The starting design was a nanobody (VHH) of 117 residues, modelled against a glycosyltransferase from Enterococcus, of which the sequence here may be a single domain.

Target sequence: MNILKSNTVTILLSTYNGEKYLVEQIESLIAQKDVEVNILVRDDGSTDATKKILSKYEKFGLIKWYTGKKLGPA

Starting nanobody: QVQLVESGGGLVQAGDSLRLSCAASGRTSSGVAMGWFRQAPGKERERVASILNHNGLTDYADSVKGRFTISRDNAKRTLYLQMNTLKPEDTAVYYCAALRSRLLDYWGQGTQVTVSS

The predicted pose of the binder on its target:
Amino acid sequence: MNILKSNTVTILLSTYNGEKYLVEQIESLIAQKDVEVNILVRDDGSTDATKKILSKYEKFGLIKWYTGKKLGPA
Amino acid sequence: QVQLVESGGGLVQAGDSLRLSCAASGRTSSGVAMGWFRQAPGKERERVASILNHNGLTDYADSVKGRFTISRDNAKRTLYLQMNTLKPEDTAVYYCAALRSRLLDYWGQGTQVTVSS
């Protein structure tokens, strides 16, 4: 068992209707070794299961998230 | 499938310590995180502490920081919550929970902790 002091990194994500990929994305970020990862997710008004996914990770303290306005292509 | 069984609850006085245990059985190899949650009468269930399976990093609710410690014994497949300096507002049913990949979560039946003033 490695006993290391980890560096803390804050990762900012935006998501829109991401139900198909969001679980894999979040879990790959939290599985990184040697780094404590703080994840903040902005949901851009999803209508699929994205918000339910985010809420379950937040319940366990793994991410923070909020709903924001949808960003355009520009 | 995972089964979780809590133990160690009881009636204690303010200022006392208590250690909760959660025995896990079944398949736990794809686990993401485990945690302790609590629900006081008339309130919603809230997170108390969590531990990330992969590297052991912990997170705590502000109300318990510095007083409670989550830990895990992988050989015994047991999750612990050491609760020091207990207050009456810590009175609740405490639940052990596990989050596995693909958002599968499992919950124990809960153990009552009552802290009298």

Residues are numbered sequentially along each chain, not by an antibody scheme. All structures and outcomes here were computed rather than measured, and real binding may differ.

The nanobody sat around the target's F60, an aromatic side chain on a helix. Its framework residues F37 and R47 and CDR3 residues A97, L99 and D105 all lay against F60, while S50 in CDR2 hydrogen bonded to that residue's backbone. Binder L103 nestled among target V23, I53, K56 and Y57, and binder D105 formed a salt bridge with K56. Elsewhere, H54 in CDR2 met the target from A31 to K33, L57 in the same loop touched target E36, and framework W107 rested on target K59. Each step applied a set of swaps to the incumbent, the best nanobody so far, and was judged against it.

Step 1 was N55I+A97M+A98I+L99Y. N55 in CDR2 had grazed target Q32 and V35. In CDR3, A97 had leaned on target F60, A98 had brushed it, and L99 had covered target K56, Y57 and F60. Computed binding went down, and the variant had no reliable pose. Three larger side chains may have crowded F60.

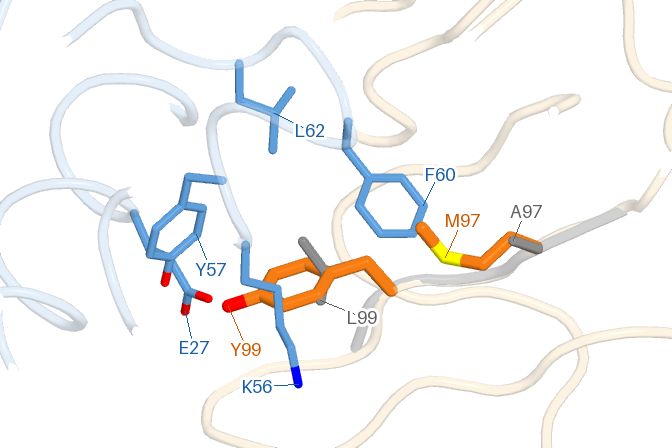
L99Y and A97M overlaid on the earlier pose near target K56, Y57 and F60, with old side chains gray, new ones orange and target residues blue. Throughout, dashed lines are the polar contacts of just the one model drawn; some don't hold up in repeat predictions, and the text doesn't count them.

Step 2, L52D+D105S, changed a CDR2 leucine that had skimmed target I30 and L62, and the aspartate paired with target K56. The predicted loss was large. With no dependable pose, the cause could only be inferred: serine cannot form the salt bridge, and a new carboxylate beside hydrocarbon side chains would be costly to strip of water.

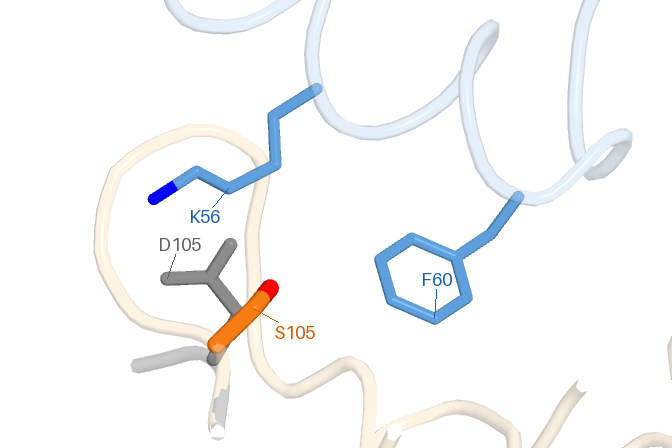
D105S superimposed on the earlier pose, beside target K56 and F60.

In step 3, N55Y+A98L enlarged two binder residues with only glancing contacts, N55 to target Q32 and V35, and A98 to target F60. The variant came out behind in the prediction and could not be placed with confidence. A light contact does not necessarily mean spare room, and either side chain may have been too big.

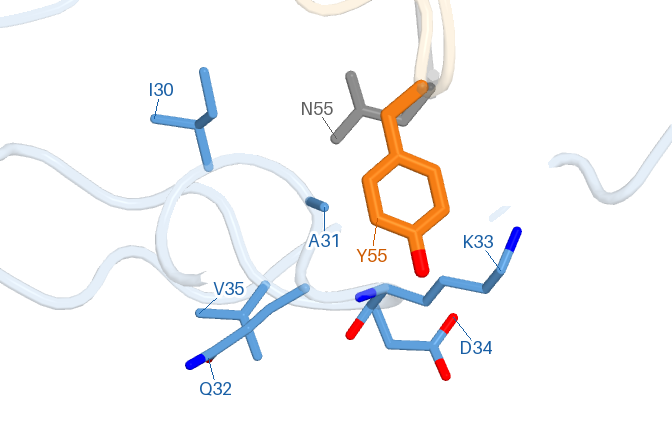
N55Y laid onto the earlier pose, along the target stretch from I30 to V35.

Step 4 tried A98P+L103F in CDR3. A98 had just reached target F60, whereas L103 had fitted against target V23, I53, K56 and Y57, its backbone hydrogen bonded to K56. The pair was predicted to diminish binding, and no clear pose emerged. Proline may have distorted the loop, or the rigid phenyl ring may have fitted the leucine's site poorly.

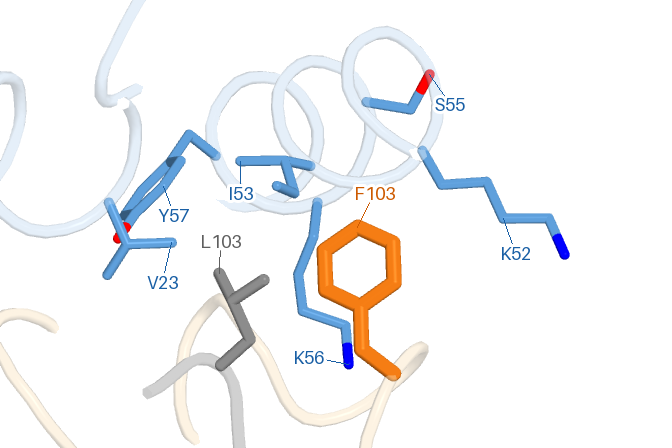
L103F overlaid on the earlier pose, among target V23, I53, K56 and Y57.

Step 5, A97Q+L99Y, replaced two binder residues lying on target F60, with L99 also touching target K56 and Y57. The result was a predicted loss, with the placement uncertain. Glutamine's polar amide may have lacked a partner beside the aromatic ring, and the tyrosine may have needed more space than was available.

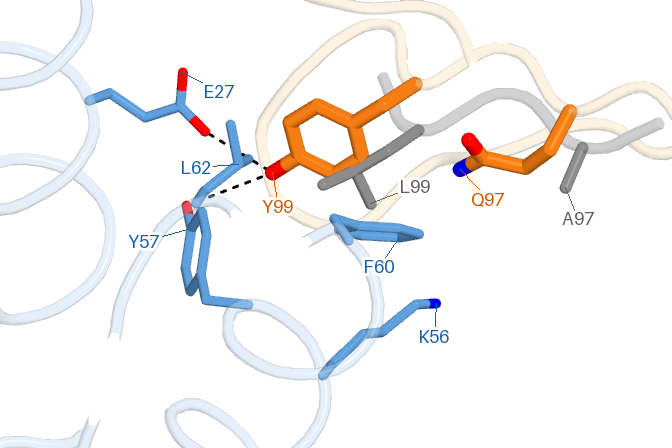
L99Y and A97Q with target K56, Y57, F60 and L62.

Step 6 was G35R+L99Y. G35 in CDR1 had made faint contact with target F60, which binder L99 covered along with target K56 and Y57. Computed binding went down sharply, leaving no trustworthy pose. A long, charged arginine may not have fitted where there had been no side chain. Because L99Y had always come with other swaps, its own cost stayed unknown.

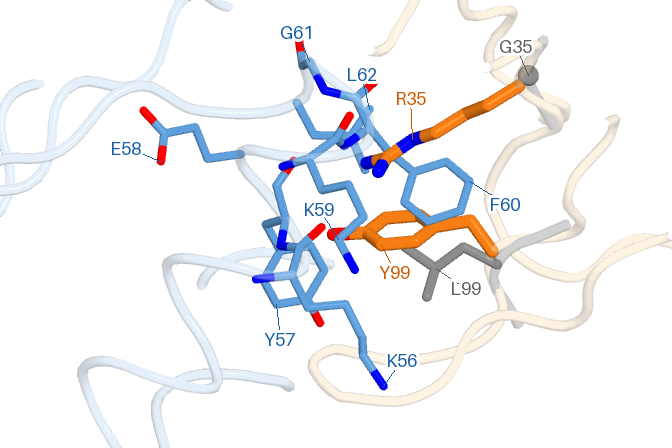
L99Y and G35R set onto the earlier pose, beside the target segment from K56 to L62.

Step 7 combined G35R+S50D+L103P+D105S. On the binder, G35 had grazed target F60, S50 had bonded to its backbone, L103 had filled the patch around target V23 and Y57, and D105 had paired with target K56. This variant came out behind in the prediction, without a settled pose. Proline lacks a backbone NH and serine lacks a charge, so the hold on K56 plausibly suffered, though no single swap could be blamed.

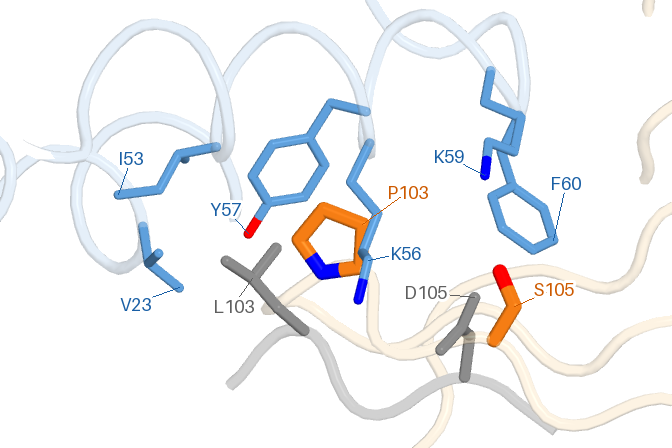
L103P and D105S superimposed on the earlier pose, near target V23, K56, Y57 and F60.

Step 8, S50G+L99P, removed the hydroxyl bonded to the backbone of target F60 and the leucine spanning target K56, Y57 and F60. Computed binding stayed about level, so the starting design remained the incumbent. G50 made no lasting contact and P99 kept only F60. Binder L103 lost target V23 and its bond to K56, but binder V32 and H54 picked up target I30, with H54 moving its hydrogen bond there from target A31. These new contacts may have offset the lost ones.

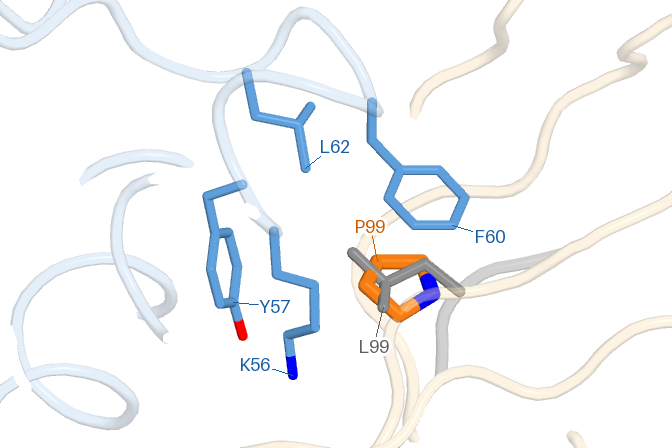
L99P with target K56, Y57, F60 and L62.

In step 9, A98W+R102M altered two CDR3 residues at the margins: A98 had brushed target F60, and R102 target V23 and E27. The swaps were predicted to diminish binding and gave no reliable pose. Every variant that replaced A98 had fallen behind, hinting that the loop needed a small residue there.

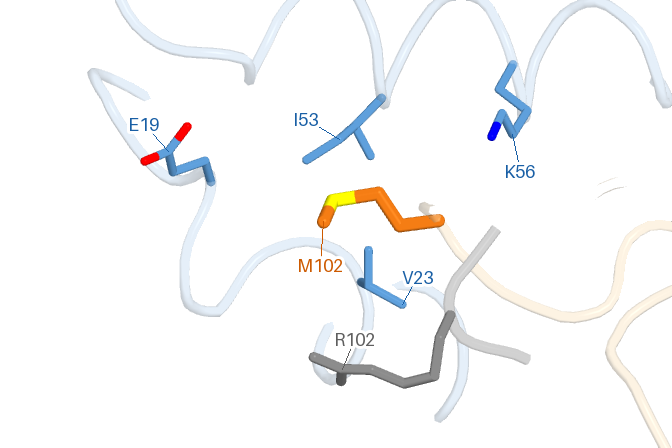
R102M near target E19, V23, I53 and K56.

Step 10 was V32I+R102G. V32 in CDR1 had lightly touched target E27, I30 and L62, and R102 had done the same to target V23 and E27. Computed binding went up, and the variant became the incumbent. I32 now pressed against E27, and the backbone of G102 hydrogen bonded to it. Binder H54 gained a bond to the backbone of target Q32, while binder L99 let go of target K56. Glycine's flexibility may have let the backbone approach the glutamate as isoleucine's extra carbon reached it from CDR1.

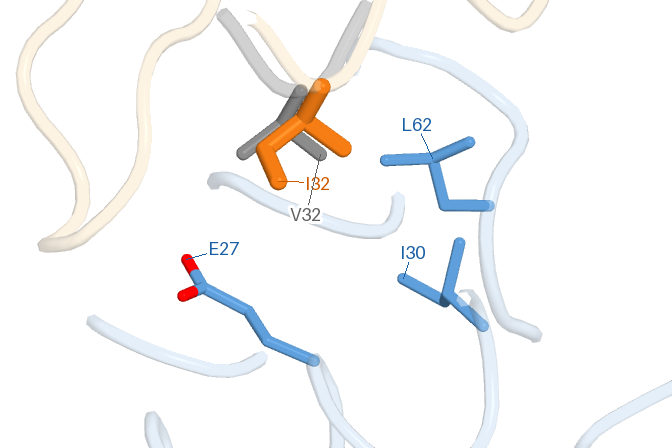
V32I with target E27, I30 and L62.

Step 11 applied L52G+L57I+L103I+D105G to this new incumbent. In CDR2, L52 had rested on target I30 and L57 on target E36. In CDR3, L103 had occupied the patch around target V23 and Y57, and D105 had held target K56 and F60. A large predicted loss followed, with no convincing pose. The glycines removed packing surface and a salt bridge, and may also have loosened both loops.

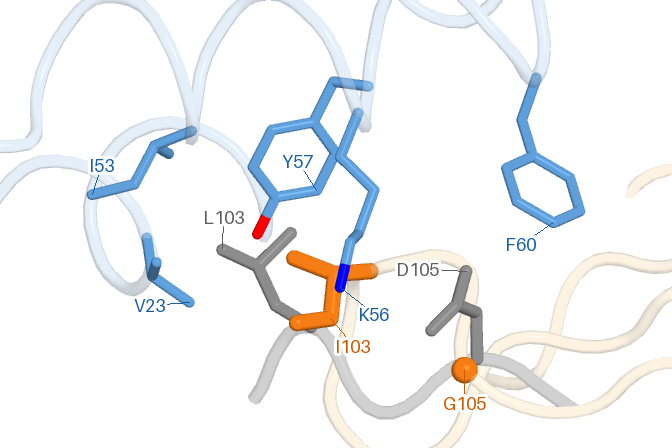
L103I and D105G laid onto the earlier pose, near target V23, I53, K56, Y57 and F60.

Step 12, L99F+L103F, made two CDR3 leucines aromatic. L99 had touched target Y57 and F60, and L103 target V23, I53, K56 and Y57. The variant came out behind in the prediction. F99 extended its reach to target K56 and L62, but F103 retained only a glancing contact with K56, and binder H54 lost its bond to target Q32. The wider contact at 99 apparently did not make up for emptying the patch at 103.

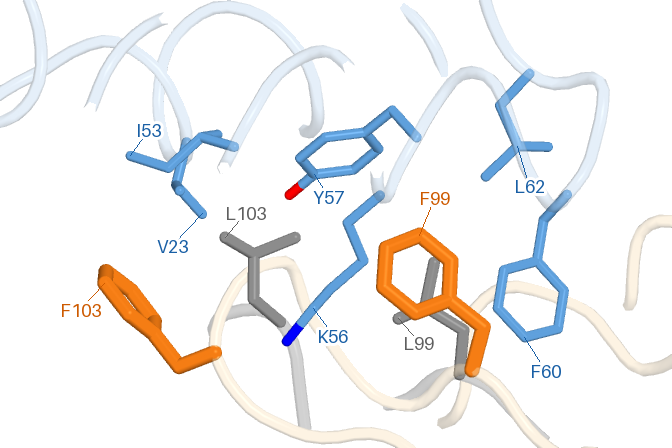
L99F and L103F among target V23, I53, K56, Y57, F60 and L62.

Step 13 tried A33V+D105E. In the incumbent, A33 in CDR1 had only skimmed target L62, while D105 had lain on target F60 and formed its salt bridge with target K56. The pair was predicted to boost binding and was carried forward. V33 settled against both F60 and L62, and E105 kept F60 while moving the salt bridge to target K59. Binder S50 lost its bond to the F60 backbone. Valine probably filled a small hydrophobic gap and the longer glutamate could reach another lysine, but their shares could not be separated.

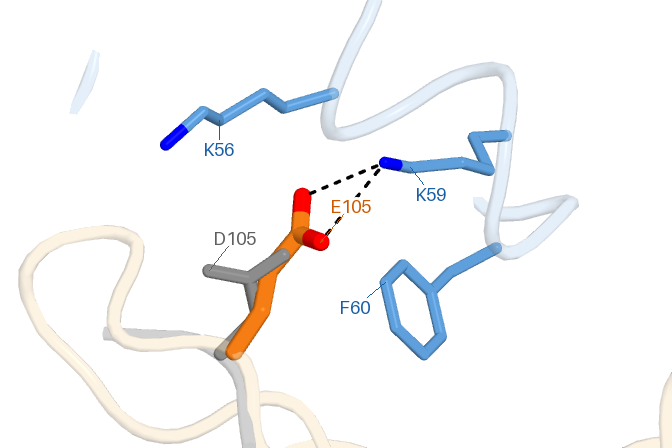
D105E with target K56, K59 and F60.

Step 14 was S50N+L52F+L57N+L99I. In CDR2, S50 had grazed target F60, L52 had grazed target I30 and L62, and L57 had leaned on target E36. L99 had covered target Y57 and F60. Computed binding went down steeply. F52 made firmer contact with L62, but N50 stayed marginal, N57 drifted from E36, I99 lost Y57, and binder W107 came off target K59. Isoleucine branches closer to the backbone than leucine, which may have shortened its reach and added to the other losses.

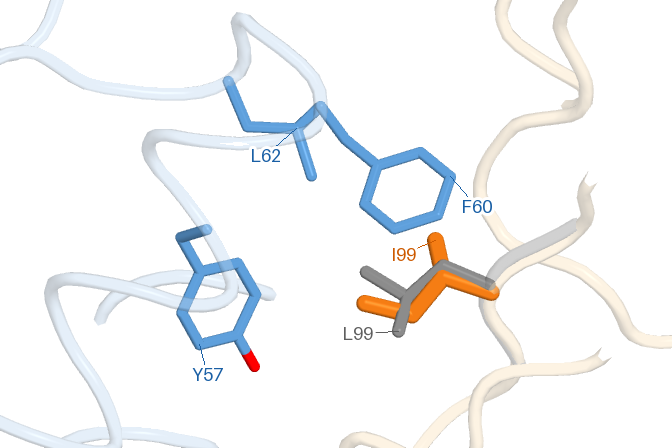
L99I beside target Y57, F60 and L62.

Step 15 brought H54V+R100L+S101R+L103V. H54 had touched target I30 and A31 and bonded to the backbones of target A31 and Q32. In CDR3, R100 had made no consistent contact, S101 had hydrogen bonded to target E27, and L103 had met target V23, I53, K56 and Y57. The outcome was a predicted gain, making this the incumbent. V54 lay against target A31 and K33, R101 lay along E27, L100 brushed E27, and V103 kept the leucine's partners except I53. Moving the positive charge nearer the glutamate may have helped, although no salt bridge appeared. Since hydrogen bonds were lost, the contacts did not readily explain the gain.

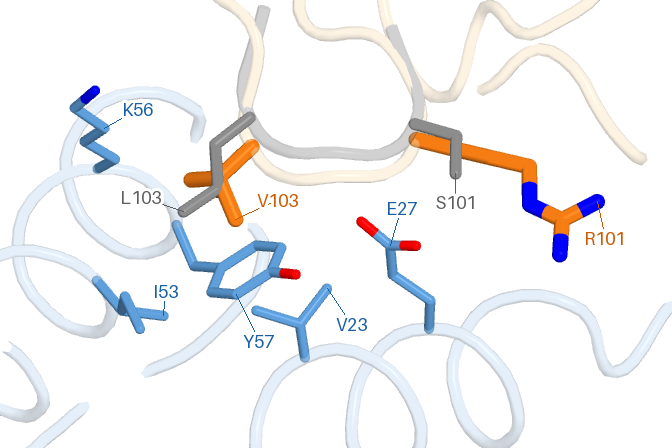
L103V and S101R with target V23, E27, I53, K56 and Y57.

Step 16, N55D+L57R, put two charges into CDR2. N55 had by now come to rest on target K33, bonding to its backbone, and L57 had sat on target E36. Predicted binding was essentially unchanged, and the incumbent stayed. D55 had no stable contact, R57 remained against E36, and binder R47 gained a bond to the backbone of target K59, perhaps balancing the loss at K33.

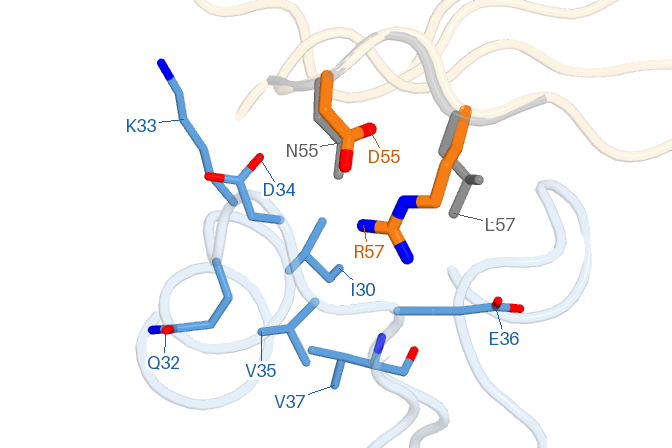
L57R and N55D along the target stretch from Q32 to V37.

Step 17 was G31T+L57R. G31 in CDR1 had made no persistent contact, and L57 had rested on target E36. The variant came out behind in the prediction. T31 found no steady partner, while R57 formed a salt bridge with E36 and a bond to the backbone of target V37. Binder V103 gained a backbone bond to target K56 but lost target V23, binder G102 lost its bond to target E27, and binder W107 left target K59. The attractive contacts at the edge may have come at the expense of the fit elsewhere.

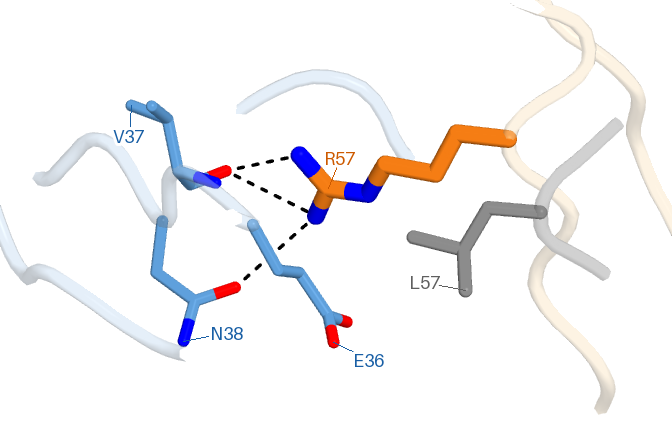
L57R with target E36, V37 and N38.

The best design overall came from step 15 and carried V32I+A33V+H54V+R100L+S101R+R102G+L103V+D105E. It came out far ahead of the start in the prediction, with moderate confidence in its modelled interface.

Final nanobody: QVQLVESGGGLVQAGDSLRLSCAASGRTSSGIVMGWFRQAPGKERERVASILNVNGLTDYADSVKGRFTISRDNAKRTLYLQMNTLKPEDTAVYYCAALLRGVLEYWGQGTQVTVSS

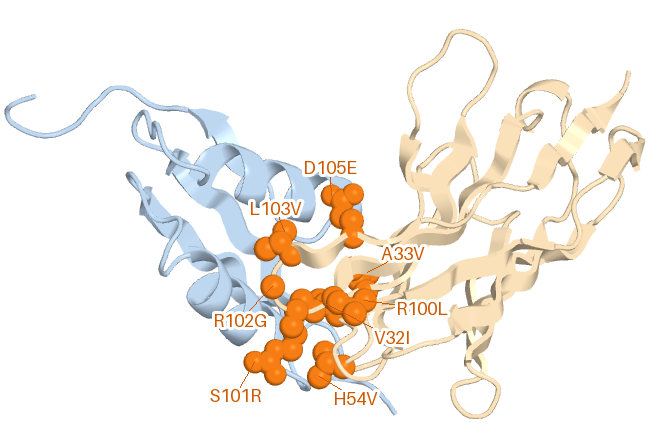
The whole final complex, with the target pale blue, the binder pale orange and side chains that differ from the start as orange spheres.

Against this target, the predictions favored a snug, largely hydrophobic surround for target F60, built from binder V33, F37, A97 and L99 and flanked by R47 and E105. They favored a modest aliphatic side chain at binder 103 for target V23, K56 and Y57, and an acid at binder 105 within reach of target K56 or K59, with binder W107 lying on K59. Target E27 was best served by binder I32, R101 and a glycine at 102 offering its backbone. In CDR2, V54, N55 and L57 covered target A31, K33 and E36 through compact packing and a hydrogen bond to the backbone.

The predictions went against variants that enlarged binder G35, A97 or A98, placed aromatic rings at 99 or 103, or removed the acid at 105, and most strongly against a group that included every replacement of binder L52. Because swaps always came in combination, these were patterns rather than isolated effects. On the whole, the predictions favored small adjustments in shape and reach around target F60 over bulky additions.